# A Nanobody Against a Bacterial Carboxymuconolactone Decarboxylase Family Protein

A surface that mixes hydrocarbon with charge poses a double problem: a partner must cover the oily patches without stranding the polar groups beside them. The largely helical site on this bacterial carboxymuconolactone decarboxylase family protein was such a surface. All structures and outcomes below were computed, and none was tested by experiment.

Target sequence: MVSSAQTNSGAITNPLSSKQQSIVTIAAFTANGDLTKLDHAIREGLNAGLTISEVKEVIVQMYAYAGFPRSLNALHTLMDVLKERKSKGINDRLAKQKASAQQRFCEKFSALNQK

Starting nanobody: QVQLQESGGGLVQAGGSLRLSCAASGGISSLAGMAWFRQAPGKAREFAAGITLFNGYTDYEDSVKGRFTISRDNAKNTMYLQMNSLKPEDTAVYYCAATDDPFFIFFSDLSSYDYWGKGTQVTVSS

Residues are numbered sequentially along each chain, not by an antibody scheme. At the outset, the binder's CDR3 loop lay against target residues including Lys56, Val60, Leu75 and Met79, while CDR2 stretched from the target's Phe68 to Lys83. Each mutant was compared with the parent sequence, meaning the best design up to that point. Swaps always refer to the binder.

## 1. Asn55Ile

The Asn55Ile mutant was predicted to keep its affinity. In CDR2, Asn55 had formed a hydrogen bond with the target's His76, which an isoleucine side chain cannot do. The mutant had no reliable pose to show what might have compensated, and the parent sequence was retained.

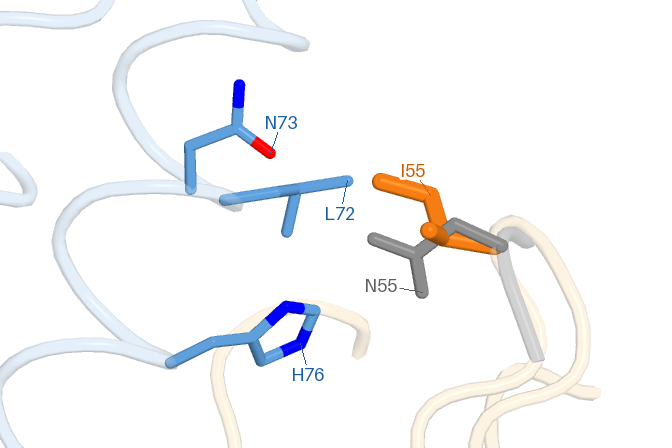
Asn55Ile overlaid on the parent's pose near Leu72, Asn73 and His76, with the old side chain gray, the new one orange and target residues blue. Throughout, dashed lines are the polar contacts of just the one model drawn; only those that persist from model to model count as bonds in the text.

## 2. Phe103Tyr + Ile105Leu

After Phe103Tyr + Ile105Leu, the binder likely bound far more tightly. In CDR3, Tyr103 preserved the backbone hydrogen bond to the target's Lys56 and the packing against Val60, Phe68 and Leu75. It left Tyr63, reached Ser71 and Leu72, and formed a hydrogen bond with Ser71. Leu105 stayed against the target's Lys56 and Leu75 but exchanged Met79 for Leu78.

Nearby, the binder's Thr52 gained target His76, and its Phe54 moved from Phe68 to Pro69. A hydroxyl finding a partner amid nonpolar packing was a plausible benefit, though neither swap could be credited alone. This mutant became the parent sequence.

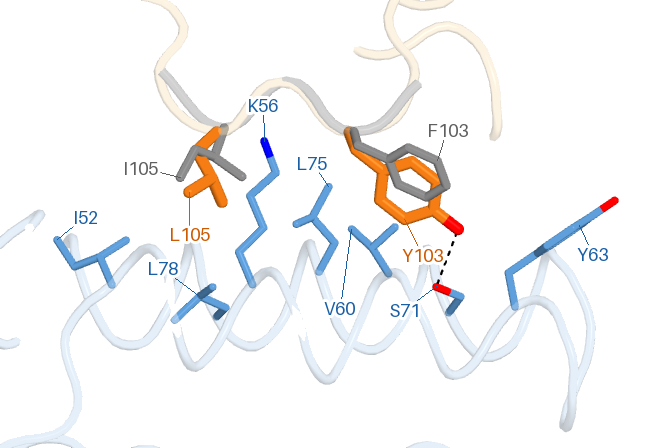
Phe103Tyr + Ile105Leu, with the old binder overlaid on the new pose, near target Lys56, Val60, Ser71, Leu75 and Leu78.

## 3. Leu105Phe

The model suggested that Leu105Phe left affinity far lower than before. Leucine had fitted against the target's Lys56, Leu75 and Leu78, whereas the mutant could not be placed with confidence. Both side chains are hydrophobic, so the rigid ring was probably the wrong size or shape. Leu105 stayed.

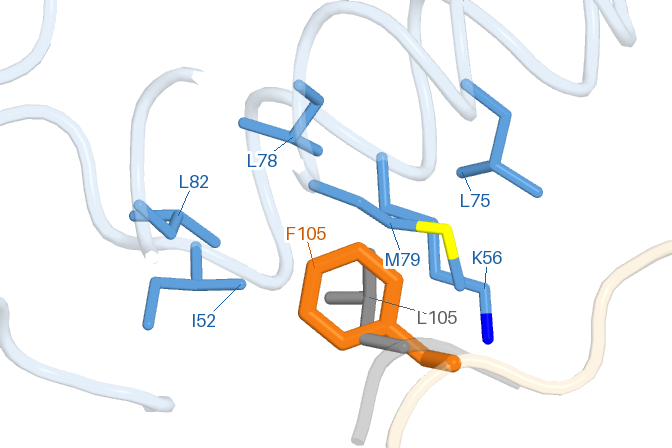
Leu105Phe near target Lys56, Leu75, Leu78 and Met79.

## 4. Asn55Ile

With Asn55Ile, now made alongside Tyr103 and Leu105, the binder likely ranked above the parent sequence. The hydrogen bond to the target's His76 gave way to packing against His76 and Leu72, and the binder's Phe54 recovered its contact with Phe68. Nonpolar coverage apparently outweighed the lost bond. Since this swap had earlier been neutral, its value seemed to depend on how CDR3 was seated. It was carried forward.

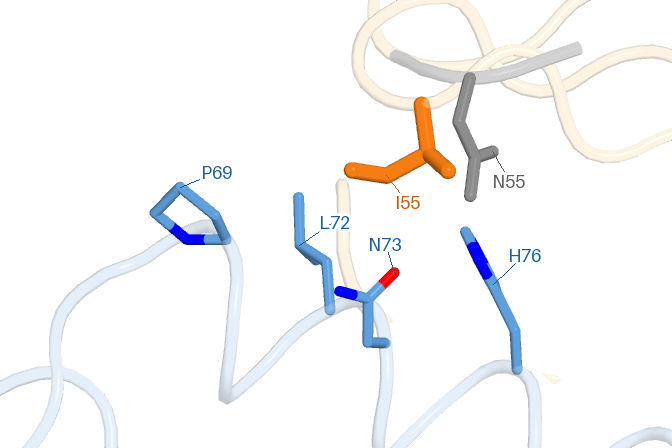
Asn55Ile near target Pro69, Leu72, Asn73 and His76.

## 5. Thr52Asn + Phe54Tyr

For Thr52Asn + Phe54Tyr, the computed binding was much looser than the parent's. The binder's Thr52 had rested on target His76, but Asn52 only grazed Leu75. Tyr54 kept the contacts with target Phe68 and Leu72 without gaining a hydrogen bond, and the binder's Asp59 lost its packing on Lys83. Added polarity may have gone unrewarded at either swapped position. Neither swap was kept.

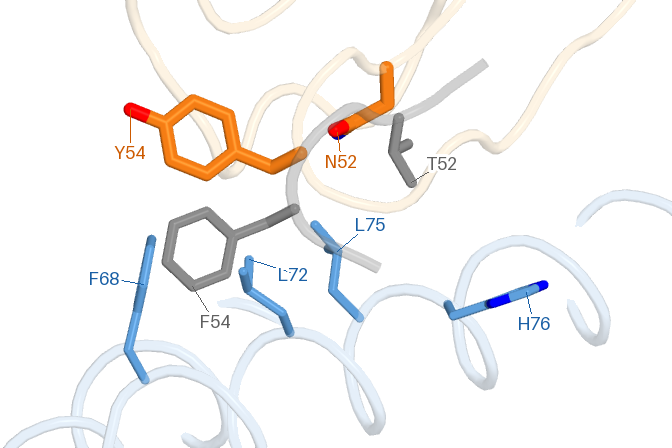
Thr52Asn + Phe54Tyr near target Phe68, Leu72, Leu75 and His76.

## 6. Tyr57Gln + Tyr103Lys

The Tyr57Gln + Tyr103Lys mutant was predicted to lose much of its affinity. Tyr57, in CDR2, had packed along the target's His76, Met79 and Asp80 and hydrogen-bonded to Asp80. The mutant lacked both this ring and that of Tyr103, and it yielded no dependable pose. A lysine charge among the target's Val60, Phe68 and Leu75 may have added to the cost. The parent sequence stood.

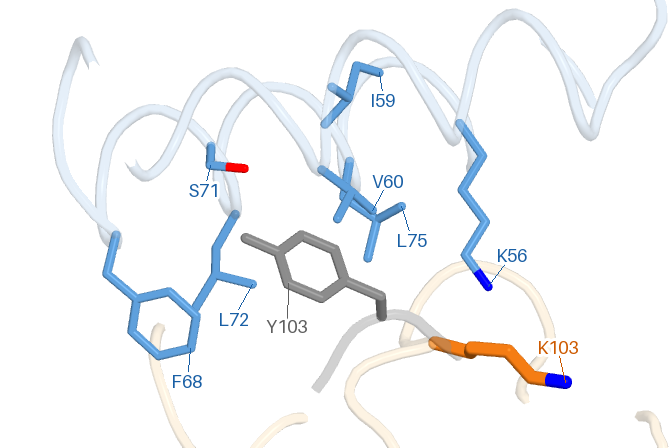
Tyr103Lys overlaid on the parent's pose near target Val60, Phe68, Ser71 and Leu75.

## 7. Tyr57Phe + Leu105Val

After Tyr57Phe + Leu105Val, the binder likely bound far more loosely. Phenylalanine lacked the hydroxyl available to the target's Asp80, and the shorter valine may have fallen short of Leu78. With the pose uncertain and the swaps combined, these explanations could not be separated. Both swaps were dropped.

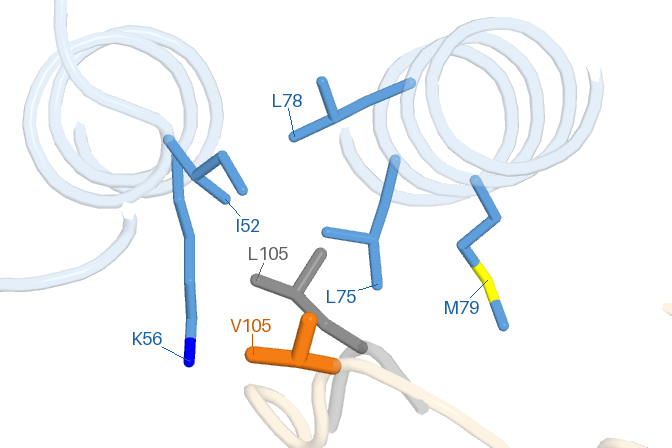
Leu105Val overlaid on the parent's pose near target Lys56, Leu75 and Leu78.

## 8. Asp59Ile + Phe107Ile

The model suggested that Asp59Ile + Phe107Ile lowered affinity sharply. Asp59 had formed a salt bridge with the target's Lys83, and Phe107 had lain against Met79. Removing the charge, the ring or both could have been responsible, but no trustworthy pose emerged. The parent sequence was unchanged.

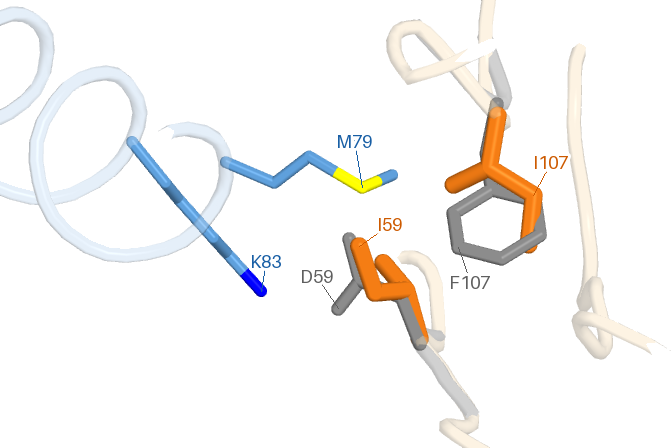
Asp59Ile + Phe107Ile overlaid on the parent's pose near target Met79 and Lys83.

## 9. Phe104Tyr + Phe106Tyr

With Phe104Tyr + Phe106Tyr, the binder likely ranked far below the parent sequence. Residue 104 still only brushed the target's Leu75 and Met79, and residue 106 still met Leu82, although the binder's Leu105 lost contact with Leu75. Neither hydroxyl found a hydrogen bond on the target, which may have been costly, but the contacts did not explain so large a decline. Both phenylalanines stayed.

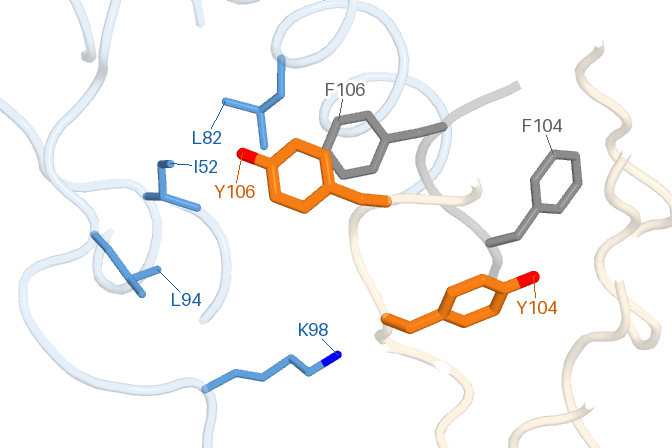
Phe104Tyr + Phe106Tyr near target Ile52, Leu82 and Leu94.

## 10. Tyr57Gln + Pro102Ile

For Tyr57Gln + Pro102Ile, predicted binding was far weaker than the parent's. The ring spanning the target's His76, Met79 and Asp80 was again removed. Pro102 had touched target Phe68 and may also have stiffened CDR3. The mutant had no convincing pose and was set aside.

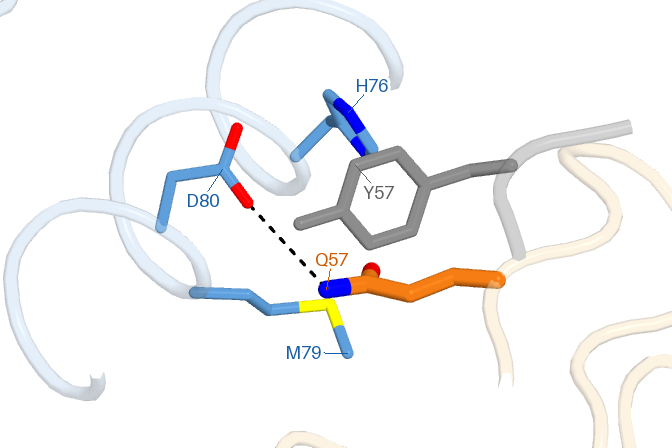
Tyr57Gln near target His76, Met79 and Asp80.

## 11. Tyr57Asn

The Tyr57Asn mutant was predicted to suffer a large loss of affinity. Asn57 packed against the target's His76 and hydrogen-bonded to it, but reached neither Met79 nor Asp80. The binder's Thr52 also left His76. This single swap suggested that a short amide could not replace tyrosine's reach and breadth, even with a new hydrogen bond. Tyr57 was retained.

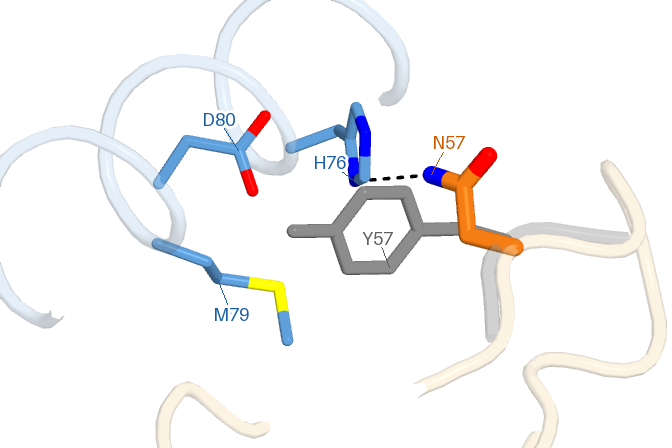
Tyr57Asn near target His76, Met79 and Asp80.

## 12. Leu105Gly + Phe106Leu

After Leu105Gly + Phe106Leu, the binder was expected to bind much more loosely. Glycine removed the side chain that had met the target's Lys56, Leu75 and Leu78, while leucine offered less surface toward Leu82. Lost packing and a more flexible loop were plausible causes, though the pose was unresolved. Neither swap was adopted.

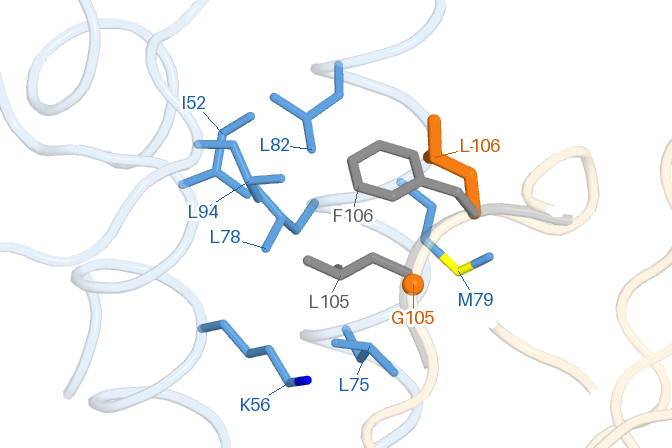
Leu105Gly + Phe106Leu overlaid on the parent's pose near target Lys56, Leu75, Leu78 and Leu82.

## 13. Tyr103Asp

The model suggested that Tyr103Asp left affinity far below the parent's. The pose shifted, and Asp103 abandoned all of tyrosine's partners, merely skimming the target's Leu94, Gln97 and Ser100. The binder's Phe54 and Pro102 lost Leu72 and Phe68, respectively, despite new contacts elsewhere. A small carboxylate apparently could not occupy the mostly nonpolar site that had anchored the loop. Tyr103 stayed.

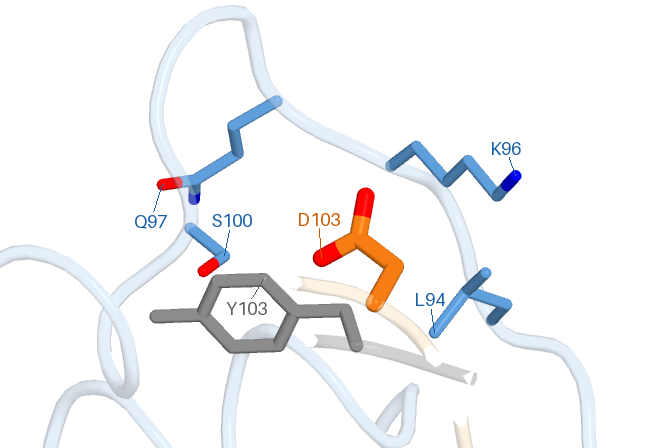
Tyr103Asp, with the old binder overlaid on the new pose, near target Leu94, Gln97 and Ser100.

## 14. Phe54Ile + Phe107Trp

With Phe54Ile + Phe107Trp, the binder likely ranked above the parent sequence. Each new side chain kept its predecessor's partners on the target: Phe68 and Leu72 for Ile54, and Met79 for Trp107. Around them, the binder's Ile55 moved from His76 to Pro69, Thr52 left His76, and Tyr57 gave up Met79 while gaining packing and a hydrogen bond with Asn73.

The smaller residue may have let CDR2 resettle, or the broader indole may have covered the methionine better. The swaps were not tested separately, and together they defined the new parent sequence.

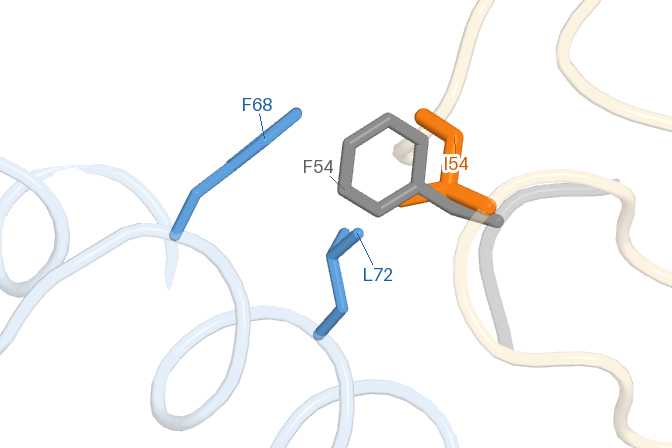
Phe54Ile near target Phe68 and Leu72.

## 15. Ile55Asn + Leu105Glu

For Ile55Asn + Leu105Glu, computed binding fell far short of the parent's. Ile55 had covered the target's Pro69 and Leu72, and Leu105 had met Lys56, Leu75 and Leu78. Glutamate might in principle pair with that lysine, but it would also bring charge against the leucines. Polar groups probably suited these patches poorly, although no reliable pose was obtained. The parent sequence was kept.

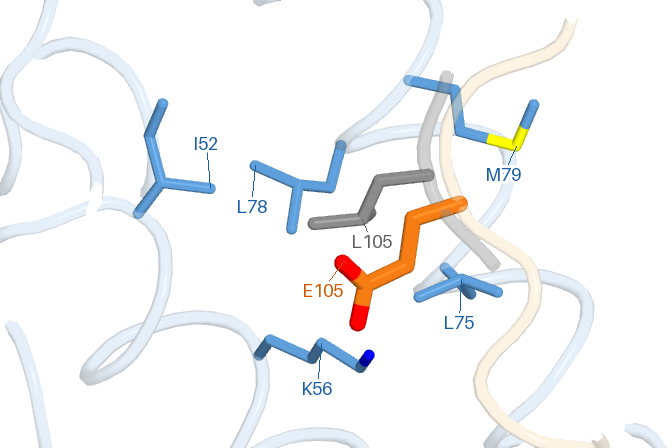
Leu105Glu overlaid on the parent's pose near target Lys56, Leu75 and Leu78.

## What the target asked of a binder

The best design was mutant 14, which carried Phe54Ile + Asn55Ile + Phe103Tyr + Ile105Leu + Phe107Trp. It had a confidently modelled interface and was predicted to bind far better than the starting nanobody.

Final sequence: QVQLQESGGGLVQAGGSLRLSCAASGGISSLAGMAWFRQAPGKAREFAAGITLIIGYTDYEDSVKGRFTISRDNAKNTMYLQMNSLKPEDTAVYYCAATDDPYFLFWSDLSSYDYWGKGTQVTVSS

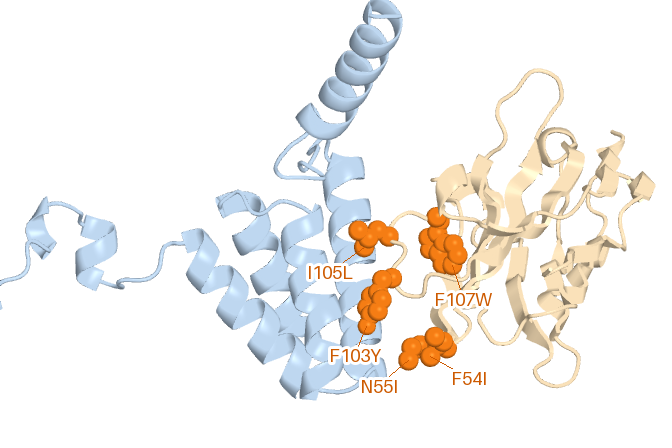
The final complex, with the target pale blue, the binder pale orange and side chains that differ from the start shown as orange spheres.

In CDR3, the predictions favored tyrosine at 103, its ring among the target's nonpolar residues and its hydroxyl near Ser71, together with leucine at 105 against Lys56, Leu75 and Leu78. The binder's Pro102, Phe106 and Trp107 extended this hydrophobic surface over the target's Phe68, Ile52, Leu82 and Met79.

In CDR2, they favored isoleucines at 54 and 55 over the target's Phe68, Pro69 and Leu72, and tyrosine at 57 beside Asn73 and His76. At the polar edge, the binder's Tyr60 made a backbone hydrogen bond to Lys83. Its Asp59 ended up hydrogen-bonded to His76 but close to the like charge of Asp80, so the original salt bridge did not appear essential.

The clearest things to avoid, according to the predictions, were a carboxylate at 103, an aromatic ring at 105 and a short amide at 57. Paired swaps also cautioned against shrinking or charging residue 105, and against adding hydroxyls where the target offered no partner.